# Reading a Binding Site Through Its Substitutions: A Minibinder Against a Beta-Flower Protein

The most distinctive residue of this site is an aspartate. It sits on a loop, a negative charge beside a largely greasy surface of leucines, isoleucines and a methionine. A binder here has to satisfy the charge and cover the grease at once. The target is a 5-fold beta-flower protein from Fulvivirga, and the binder is a minibinder of 82 residues.

Target sequence: MIEVKNNSGQVLFKIENNTLTNNQGQELLFLDDGTVKNAGGRTLLTINGKDAISIMDDKPIISCVDGNIINLSGQVIGKVEGATTQEEMTFGAGGYILLA

Starting binder sequence: MRVRIPPFQPNPKPFYVRVEEDDGEVYLKPLPPAESIEEALMWIKIFLRKKVKDEEEYQRIIRRVKRALERGEPVTFEIKRR

Predicted structure:
Amino acid sequence: MIEVKNNSGQVLFKIENNTLTNNQGQELLFLDDGTVKNAGGRTLLTINGKDAISIMDDKPIISCVDGNIINLSGQVIGKVEGATTQEEMTFGAGGYILLA
Amino acid sequence: MRVRIPPFQPNPKPFYVRVEEDDGEVYLKPLPPAESIEEALMWIKIFLRKKVKDEEEYQRIIRRVKRALERGEPVTFEIKRR
Repeated sequence: MIEVKNNSGQVLFKIENNTLTNNQGQELLFLDDGTVKNAGGRTLLTINGKDAISIMDDKPIISCVDGNIINLSGQVIGKVEGATTQEEMTFGAGGYILLA
Repeated sequence: MRVRIPPFQPNPKPFYVRVEEDDGEVYLKPLPPAESIEEALMWIKIFLRKKVKDEEEYQRIIRRVKRALERGEPVTFEIKRR
């Protein structure tokens, strides 16, 4: 089980079976073939290694490096724990900036 | 830079954000149409992530935008440039 946390250590979201849920159990985002989709099936981000890429301009908007969610200023703003792949880590970072 | 987010309106219209740059240039930035406030907020977050570099300022702006969208109101704010 993968957990997406803020810098205070609070679990904000969980990831299981390529699905990101909030603490109420609502399924909010879906990882599908390297893309991040909302519940309506719209693609919002694509994943390229450590970077989540904005569909609006095809440029990175957030990164996940060794589980650290890093904004464009280089600040660590959260953490993805329990992921076994880079894609899962980056999906978690993407979910953080879309939902948190 | 000064940004105005219009009141939320669901599909099918593009969501137009008004931007006034520091040099006085004014333009409309189309965001993808959204069926819900939650979806609109995701697009606004993506747009603003590149404009607001300070995380605390970003979060303050997002809270204001979220509240305005929920109330069906416009919101205007200024973004400091680094």

That aspartate is the target's Asp57. In the starting design, the binder's helix 1 lies across the site. Its Lys50 forms a salt bridge with Asp57, Ile46 and Met42 cover target residues such as Leu44 and Leu98, and Glu39 pairs with the target's Arg42. Helix 2 contributes Glu55, which hydrogen-bonds to the target's Asn71.

The structures are all models, and the effects on binding are predictions made by scoring those modelled interfaces, not measurements. Each trial changes the parent, meaning the best design so far. Try to guess each outcome before reading on.

## Trial 1: Ile46→Leu / Lys50→Arg

Both positions are on helix 1. Ile46 packs against the target's Leu44, Leu45, Met56 and Leu98. Lys50 holds Asp57 by a salt bridge, hydrogen-bonds to the backbone of Pro60, and rests on Lys59, Ile61 and Leu72.

For binding to the target, Ile46→Leu/Lys50→Arg is predicted to be beneficial, and this variant becomes the parent. Leu46 gives up Leu45 and gains Ile61. Arg50 keeps the salt bridge and now hydrogen-bonds to the backbone of both Lys59 and Pro60. Arginine's larger charged group, able to make several polar contacts at once, may help, but the two substitutions are not separated.

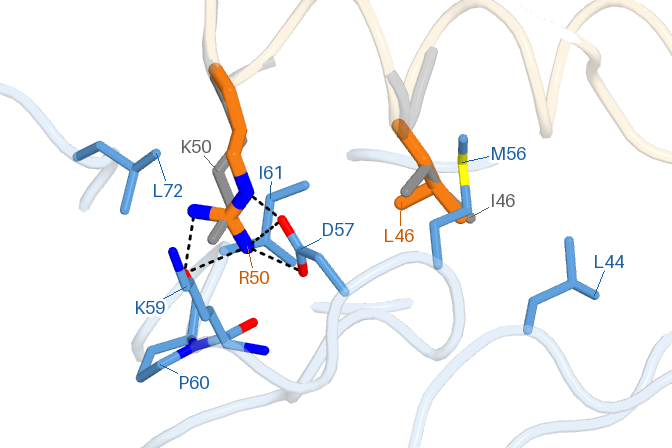
Ile46→Leu and Lys50→Arg near target residues Leu44, Met56, Asp57 and Ile61, with the old side chains gray, the new ones orange and the target's residues blue. These views use one predicted model apiece and draw its polar contacts as dashes; the text follows the consensus of the predictions, so the two can differ.

## Trial 2: Arg49→Tyr / Arg50→Glu / Glu55→Gln

Arg49, on helix 1, packs on the target's Ile61. Arg50 holds Asp57, and Glu55 hydrogen-bonds to Asn71 and packs on Ile77.

The interaction between the target and the Arg49→Tyr/Arg50→Glu/Glu55→Gln variant suffers badly in the prediction, so the parent stays. Tyr49 actually gains contacts, including a hydrogen bond to Asp57. Glu50, however, places a second negative charge close to Asp57, and Gln55 has only a loose hold on Asn71 and Gln75. Repulsion between the two acids is a likely contributor, though three changes share the loss.

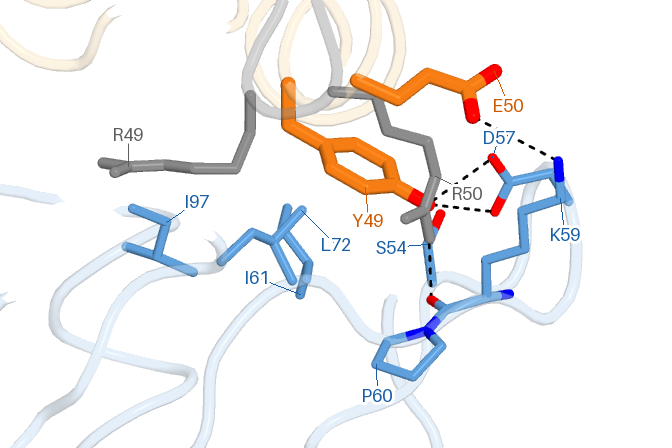
Arg49→Tyr and Arg50→Glu near target residues Ser54, Asp57, Ile61 and Leu72.

## Trial 3: Gln9→Glu / Asn11→Glu / Val26→Leu / Arg50→Gln

Gln9 and Asn11 are in a loop and Val26 is in a strand; none of them touches the target steadily. Arg50 makes its salt bridge with Asp57 and its backbone hydrogen bonds.

As far as binding the target goes, Gln9→Glu/Asn11→Glu/Val26→Leu/Arg50→Gln is predicted to be strongly detrimental, and the parent stays. The first three positions still make no steady contact. Gln50 keeps a hydrogen bond to the backbone of Pro60 but loses Asp57. The missing positive charge is the likeliest reason, although the other changes could matter indirectly.

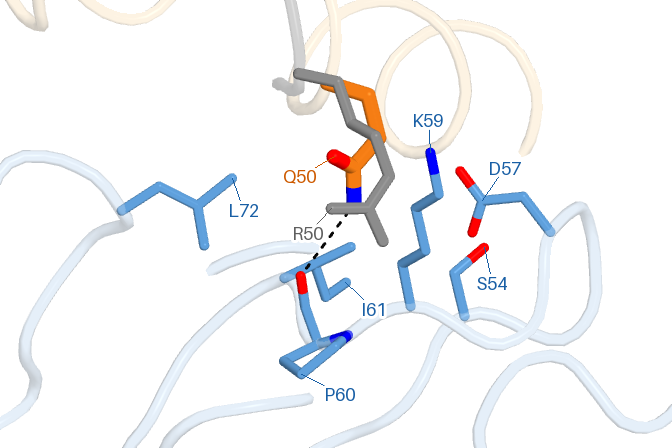
Arg50→Gln near target residues Asp57, Lys59 and Pro60.

## Trial 4: Lys29→Ile / Glu39→Lys / Glu55→Ala / Tyr58→Asp

Lys29, in a strand, lightly touches the target's Met56, and Tyr58, on helix 2, lightly touches Ile97. Glu39 forms a salt bridge with the target's Arg42, while Glu55 serves Asn71 and Ile77.

Entry note: the Lys29→Ile/Glu39→Lys/Glu55→Ala/Tyr58→Asp variant of this binder is predicted to bind the target far less tightly than the parent, which stays. The model does not settle on a reliable placement, so there are no new contacts to read. Lys39 would set like charge against Arg42, a plausible part of the loss, but four changes came together.

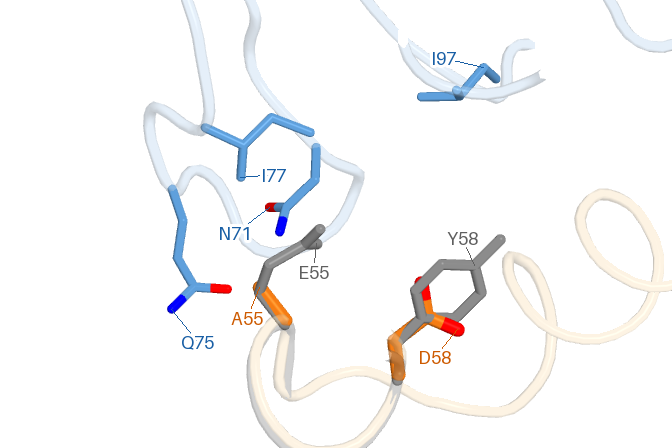
Glu55→Ala and Tyr58→Asp near target residues Asn71, Gln75, Ile77 and Ile97, with the variant laid onto the earlier design's pose.

## Trial 5: Pro33→Gly / Lys45→Pro / Arg50→Glu / Glu55→Ala

Pro33, in a loop, makes a hydrogen bond through its own backbone to the target's Arg42. Lys45, on helix 1, hydrogen-bonds to the backbone of Leu98, Leu99 and Ala100. Arg50 and Glu55 have the roles already described.

For binding to the target, Pro33→Gly/Lys45→Pro/Arg50→Glu/Glu55→Ala is predicted to be severely detrimental, and the parent stays. Again the modelled pose is too uncertain to read. Proline generally disrupts a helix when placed within one, so Pro45 may disturb the very element that carries the interface, but the blame cannot be divided.

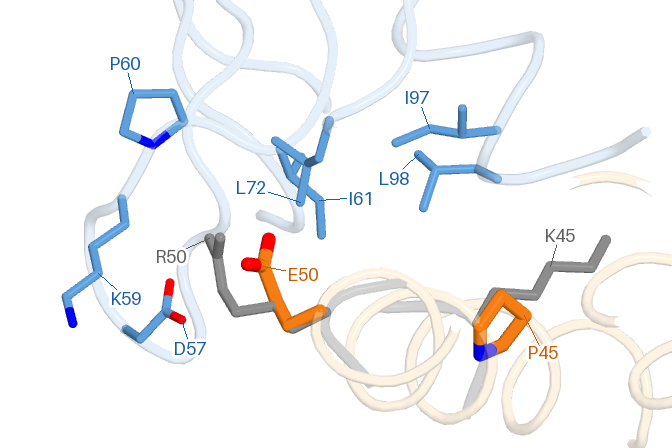
Lys45→Pro and Arg50→Glu near target residues Asp57, Lys59, Ile97 and Leu98, with the variant laid onto the earlier design's pose.

## Trial 6: Pro32→Ala / Leu46→Ile / Arg50→Lys

Pro32, in a loop, grazes the target's Arg42. Leu46 packs on Leu44, Met56, Ile61 and Leu98, and Arg50 holds Asp57. Two of these changes restore residues of the starting design.

The interaction between the target and the Pro32→Ala/Leu46→Ile/Arg50→Lys variant suffers greatly in the prediction, and the parent stays. Ile46 touches the same four residues as Leu46. Lys50 keeps the salt bridge but loses the backbone hydrogen bonds, and Ala32 loses its light contact. This variant differs from the starting design only at position 32, yet its deficit looks larger, so Pro32→Ala may add to the loss.

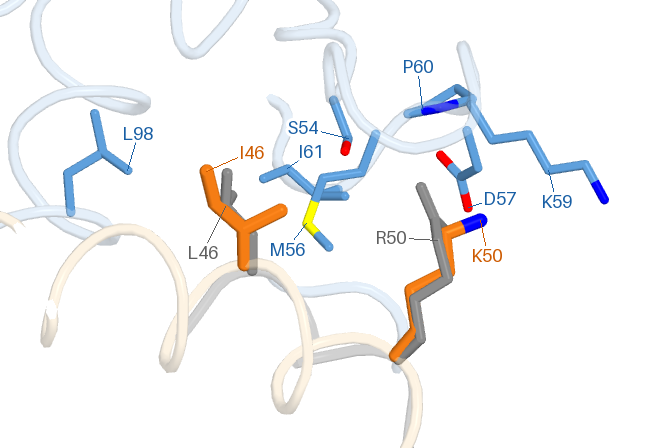
Leu46→Ile and Arg50→Lys near target residues Met56, Asp57, Pro60 and Ile61.

## Trial 7: Lys45→Met / Arg49→His

Lys45 reaches the backbone of the target's last three residues, Leu98 to Ala100, and packs on Leu98. Arg49 packs on Ile61.

As far as binding the target goes, Lys45→Met/Arg49→His is predicted to be neutral, so the parent stays. Met45 trades the hydrogen bonds for packing on Leu98 and Leu99, and His49 covers both Ile61 and Ile97. Elsewhere, Glu55 loses its hydrogen bond to Asn71. Greasy contact gained may roughly balance polar contact lost.

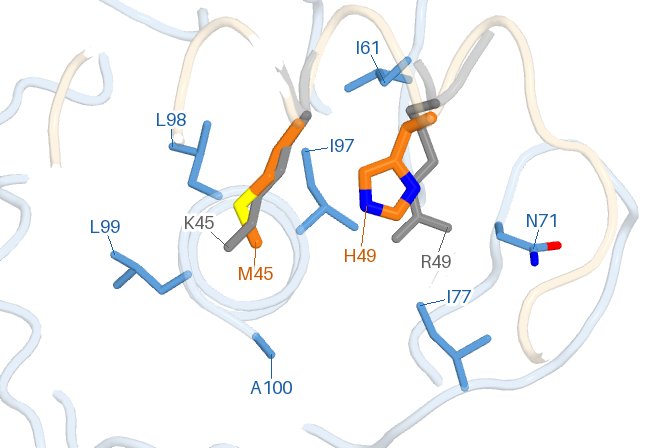
Lys45→Met and Arg49→His near target residues Ile61, Ile97, Leu98 and Leu99.

## Trial 8: Lys45→Asn / Leu46→His

The parent still has Lys45 at the target's chain end and Leu46 among Leu44, Met56, Ile61 and Leu98.

Entry note: the Lys45→Asn/Leu46→His variant of this binder is predicted to bind the target far less tightly than the parent, which stays. Asn45 keeps only the hydrogen bond to the backbone of Leu98. His46 finds one to the backbone of Leu44 but no longer packs on Leu44 or Ile61. A polar ring probably suits this greasy patch poorly, though Asn45 may share the cost.

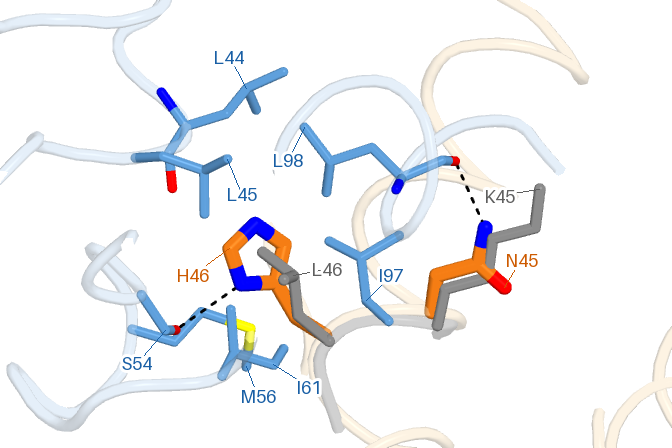
Lys45→Asn and Leu46→His near target residues Leu44, Met56, Ile61 and Leu98.

## Trial 9: Leu46→Met / Arg49→Tyr

Leu46 sits in the same greasy patch, and Arg49 packs on Ile61.

For binding to the target, Leu46→Met/Arg49→Tyr is predicted to be strongly detrimental, and the parent stays. Yet Met46 keeps all of leucine's contacts and adds Ser54, while Tyr49 spreads over Ile61, Asn71, Leu72 and Ile97. Nearby, Met42 loses Leu44, and Arg50 loses its hydrogen bond to the backbone of Lys59. These small losses do not fully explain so large a drop.

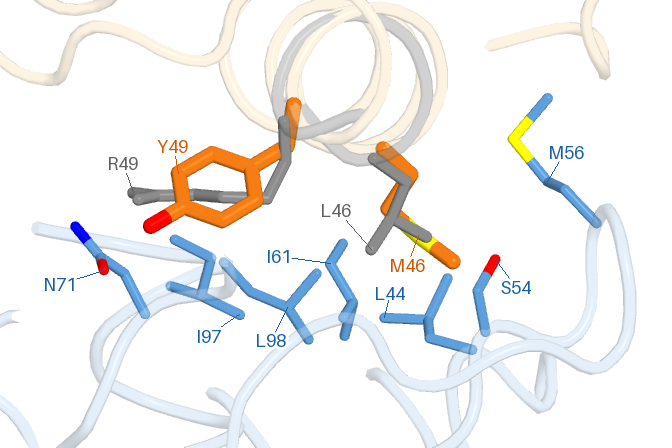
Leu46→Met and Arg49→Tyr near target residues Met56, Ile61, Asn71 and Ile97.

## Trial 10: Leu31→Gln / Glu39→Leu / Leu46→Tyr / Arg50→Asn

Leu31, in a loop, brushes Met56. Glu39 pairs with Arg42, Leu46 fills the greasy patch, and Arg50 holds Asp57.

The interaction between the target and the Leu31→Gln/Glu39→Leu/Leu46→Tyr/Arg50→Asn variant suffers heavily in the prediction, and the parent stays. No trustworthy pose emerges. Leu39 and Asn50 both lack the charge needed for the parent's salt bridges, which may explain part of the loss.

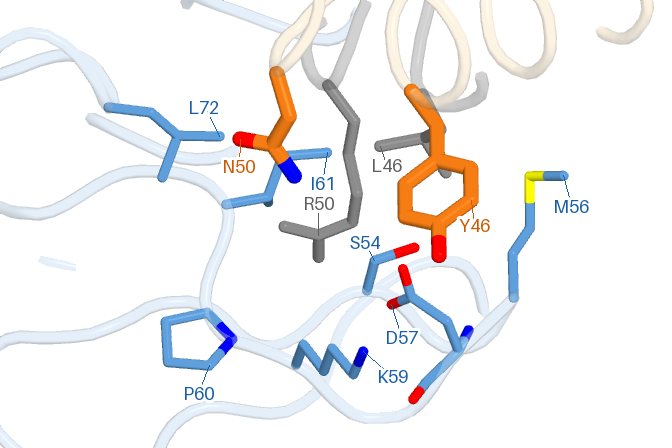
Leu46→Tyr and Arg50→Asn near target residues Met56, Asp57, Lys59 and Ile61, with the variant laid onto the earlier design's pose.

## Trial 11: Pro32→Phe / Leu46→Glu / Lys53→Glu / Glu55→Leu

Pro32 grazes Arg42, and Leu46 packs in the greasy patch. Lys53, in the loop after helix 1, hydrogen-bonds through its backbone to the target's Ser73. Glu55 reaches Asn71 and Ile77.

As far as binding the target goes, Pro32→Phe/Leu46→Glu/Lys53→Glu/Glu55→Leu is predicted to be strongly detrimental, and the parent stays. The placement is unreliable once more. A charged Glu46 facing leucines and isoleucines is a plausible cause, but not an isolated one.

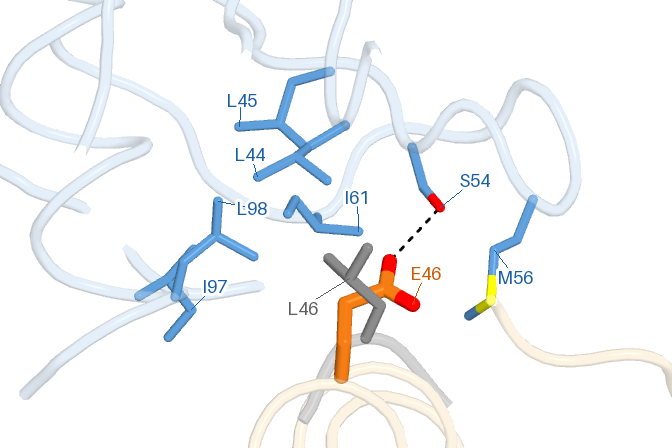
Leu46→Glu near target residues Leu44, Met56, Ile61 and Leu98.

## Trial 12: Pro10→Gly / Asn11→Pro / Lys45→Met / Arg49→His

The helix pair from trial 7 returns, joined by two loop changes. Pro10 and Asn11 make no steady contact with the target.

Entry note: the Pro10→Gly/Asn11→Pro/Lys45→Met/Arg49→His variant of this binder is predicted to bind the target more tightly than the parent, and it takes over as parent. Met45 packs on Leu98, Leu99 and Ala100; His49 packs on Ile61 and Ile97 and hydrogen-bonds to the backbone of Ile97. Because the helix pair alone is neutral, the loop pair appears to make the difference. It still touches nothing on the target, so the contacts do not say how.

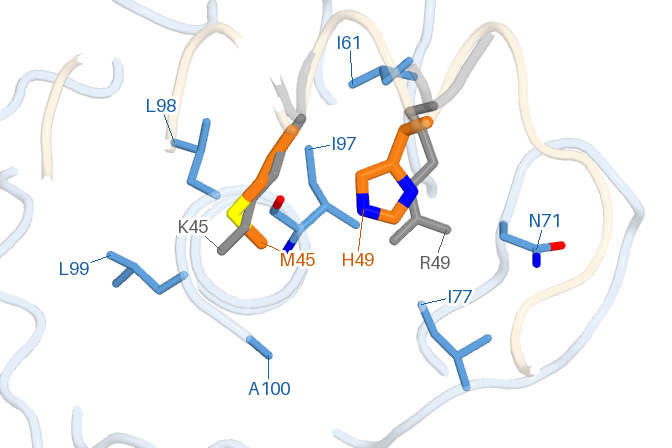
Lys45→Met and Arg49→His near target residues Ile61, Ile97, Leu98 and Ala100.

## Trial 13: Asp22→Glu / Met42→Gln / Arg63→Glu

Met42, on helix 1, packs on the target's Leu29, Asn38, Leu44, Leu98 and Leu99. Asp22, in a loop, and Arg63, on helix 2, stay clear of the target.

For binding to the target, Asp22→Glu/Met42→Gln/Arg63→Glu is predicted to be beneficial, and the variant becomes the parent. Gln42 keeps Leu44, drops the other packing and gains a hydrogen bond to Asn38. Matching a polar neighbor may repay the lost grease, but the two distant changes could also contribute.

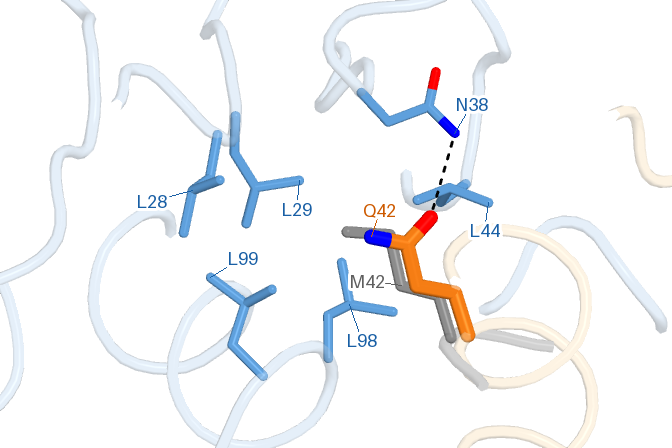
Met42→Gln near target residues Leu29, Asn38, Leu44 and Leu98.

## Trial 14: Glu35→Asp / Glu39→Asn / Arg50→Asn / Asp54→Ala

Glu35, in a loop, lightly touches Arg42. Glu39 now hydrogen-bonds to Asn38 as well as pairing with Arg42. Arg50 holds Asp57, and Asp54 hydrogen-bonds to the target's Gln75.

The interaction between the target and the Glu35→Asp/Glu39→Asn/Arg50→Asn/Asp54→Ala variant suffers badly in the prediction, and the parent stays. The pose cannot be read with confidence. Neutral side chains at 39 and 50 cannot form the parent's two salt bridges, a likely but unseparated cause.

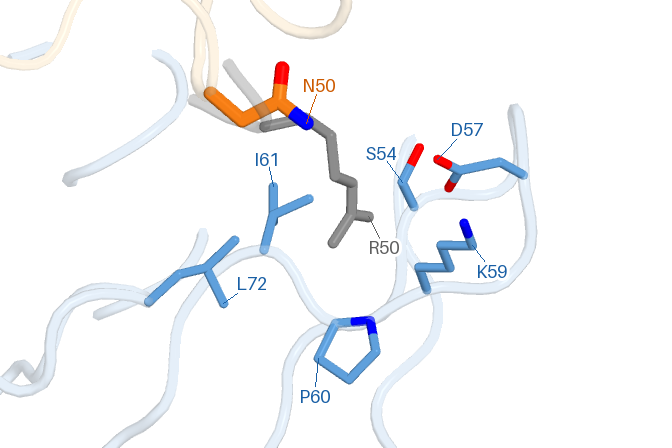
Arg50→Asn near target residues Asp57, Lys59, Pro60 and Leu72.

## Trial 15: Arg50→Leu / Glu55→Gln

Arg50 makes its salt bridge and backbone hydrogen bonds, and also packs on Ile61 and Leu72. Glu55 now hydrogen-bonds to Gln75 through its own backbone and packs on Ile77.

As far as binding the target goes, Arg50→Leu/Glu55→Gln is predicted to be strongly detrimental, and the parent stays. Gln55 keeps both contacts. Leu50 still packs on Asp57, Lys59 and Ile61, but has no charge for Asp57, which is the likeliest reason for the drop.

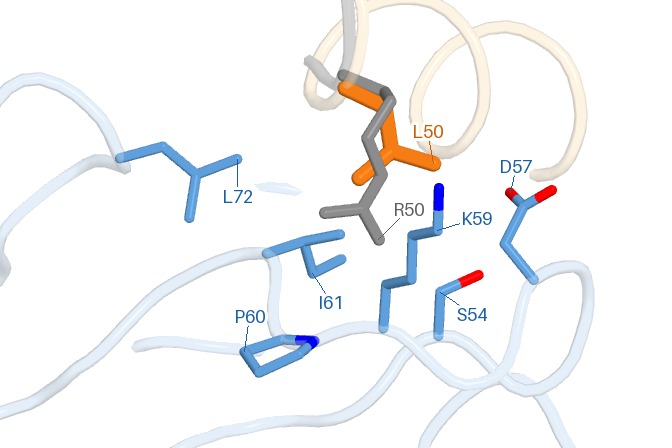
Arg50→Leu near target residues Asp57, Lys59, Pro60 and Ile61.

## Trial 16: Glu35→Lys / Leu46→Gly

Glu35 lightly touches Arg42, while Leu46 packs on Leu45, Met56, Ile61 and Leu98.

Entry note: the Glu35→Lys/Leu46→Gly variant of this binder is predicted to bind the target far less tightly than the parent, which stays. There is no dependable pose. Glycine has no side chain to cover the greasy patch, a probable cause, while Lys35 may add repulsion toward Arg42.

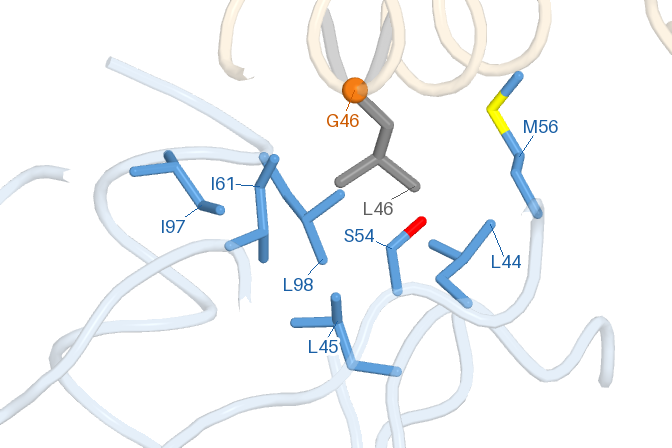
Leu46→Gly near target residues Leu45, Met56, Ile61 and Leu98, with the variant laid onto the earlier design's pose.

## The final design

The best design overall is the variant from trial 13, predicted to bind far better than the starting design.

Final binder sequence: MRVRIPPFQGPPKPFYVRVEEEDGEVYLKPLPPAESIEEALQWIMLFLHRKVKDEEEYQRIIERVKRALERGEPVTFEIKRR

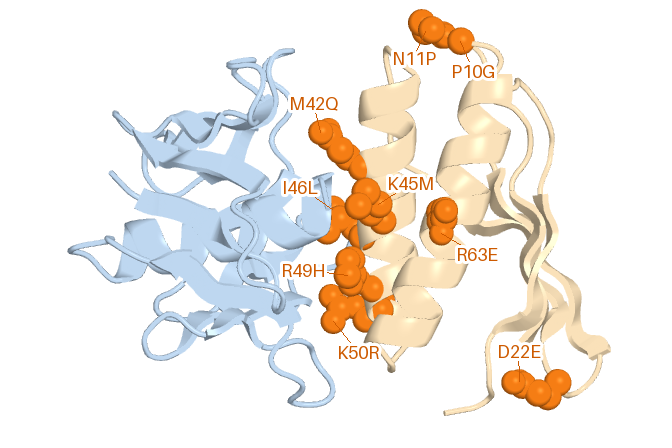
The whole final complex, with the target pale blue, the binder pale orange and the side chains that differ from the start shown as orange spheres.

## What this target wants from a binder

The predictions favor a helix that places a positive charge at binder position 50, facing the target's Asp57. Arginine is the best choice seen. Lysine serves in the starting design, but glutamate, glutamine, asparagine and leucine all appear only in variants that fall far behind.

At position 46, they favor leucine against Met56, Ile61 and Leu98. Isoleucine is workable in the starting design. Methionine, histidine, tyrosine, glutamate and glycine all sit in losing variants, though never alone.

Position 49 accepts histidine beside Ile61 and Ile97, while tyrosine appears in two heavy losses despite good contacts. Position 45 tolerates lysine or methionine near the chain end; asparagine and proline fare badly in company. At position 42, glutamine can answer Asn38.

Glutamate at position 39 suits Arg42, and every variant replacing it loses, always alongside other changes. Position 55 is less clear, since glutamine there can keep glutamate's contacts.

Above all, avoid leaving Asp57 without a positive partner or setting another acid against it, and avoid polar or missing side chains over the greasy patch. Finally, look beyond the interface: the loop pair at positions 10 and 11 seems to help without touching the target.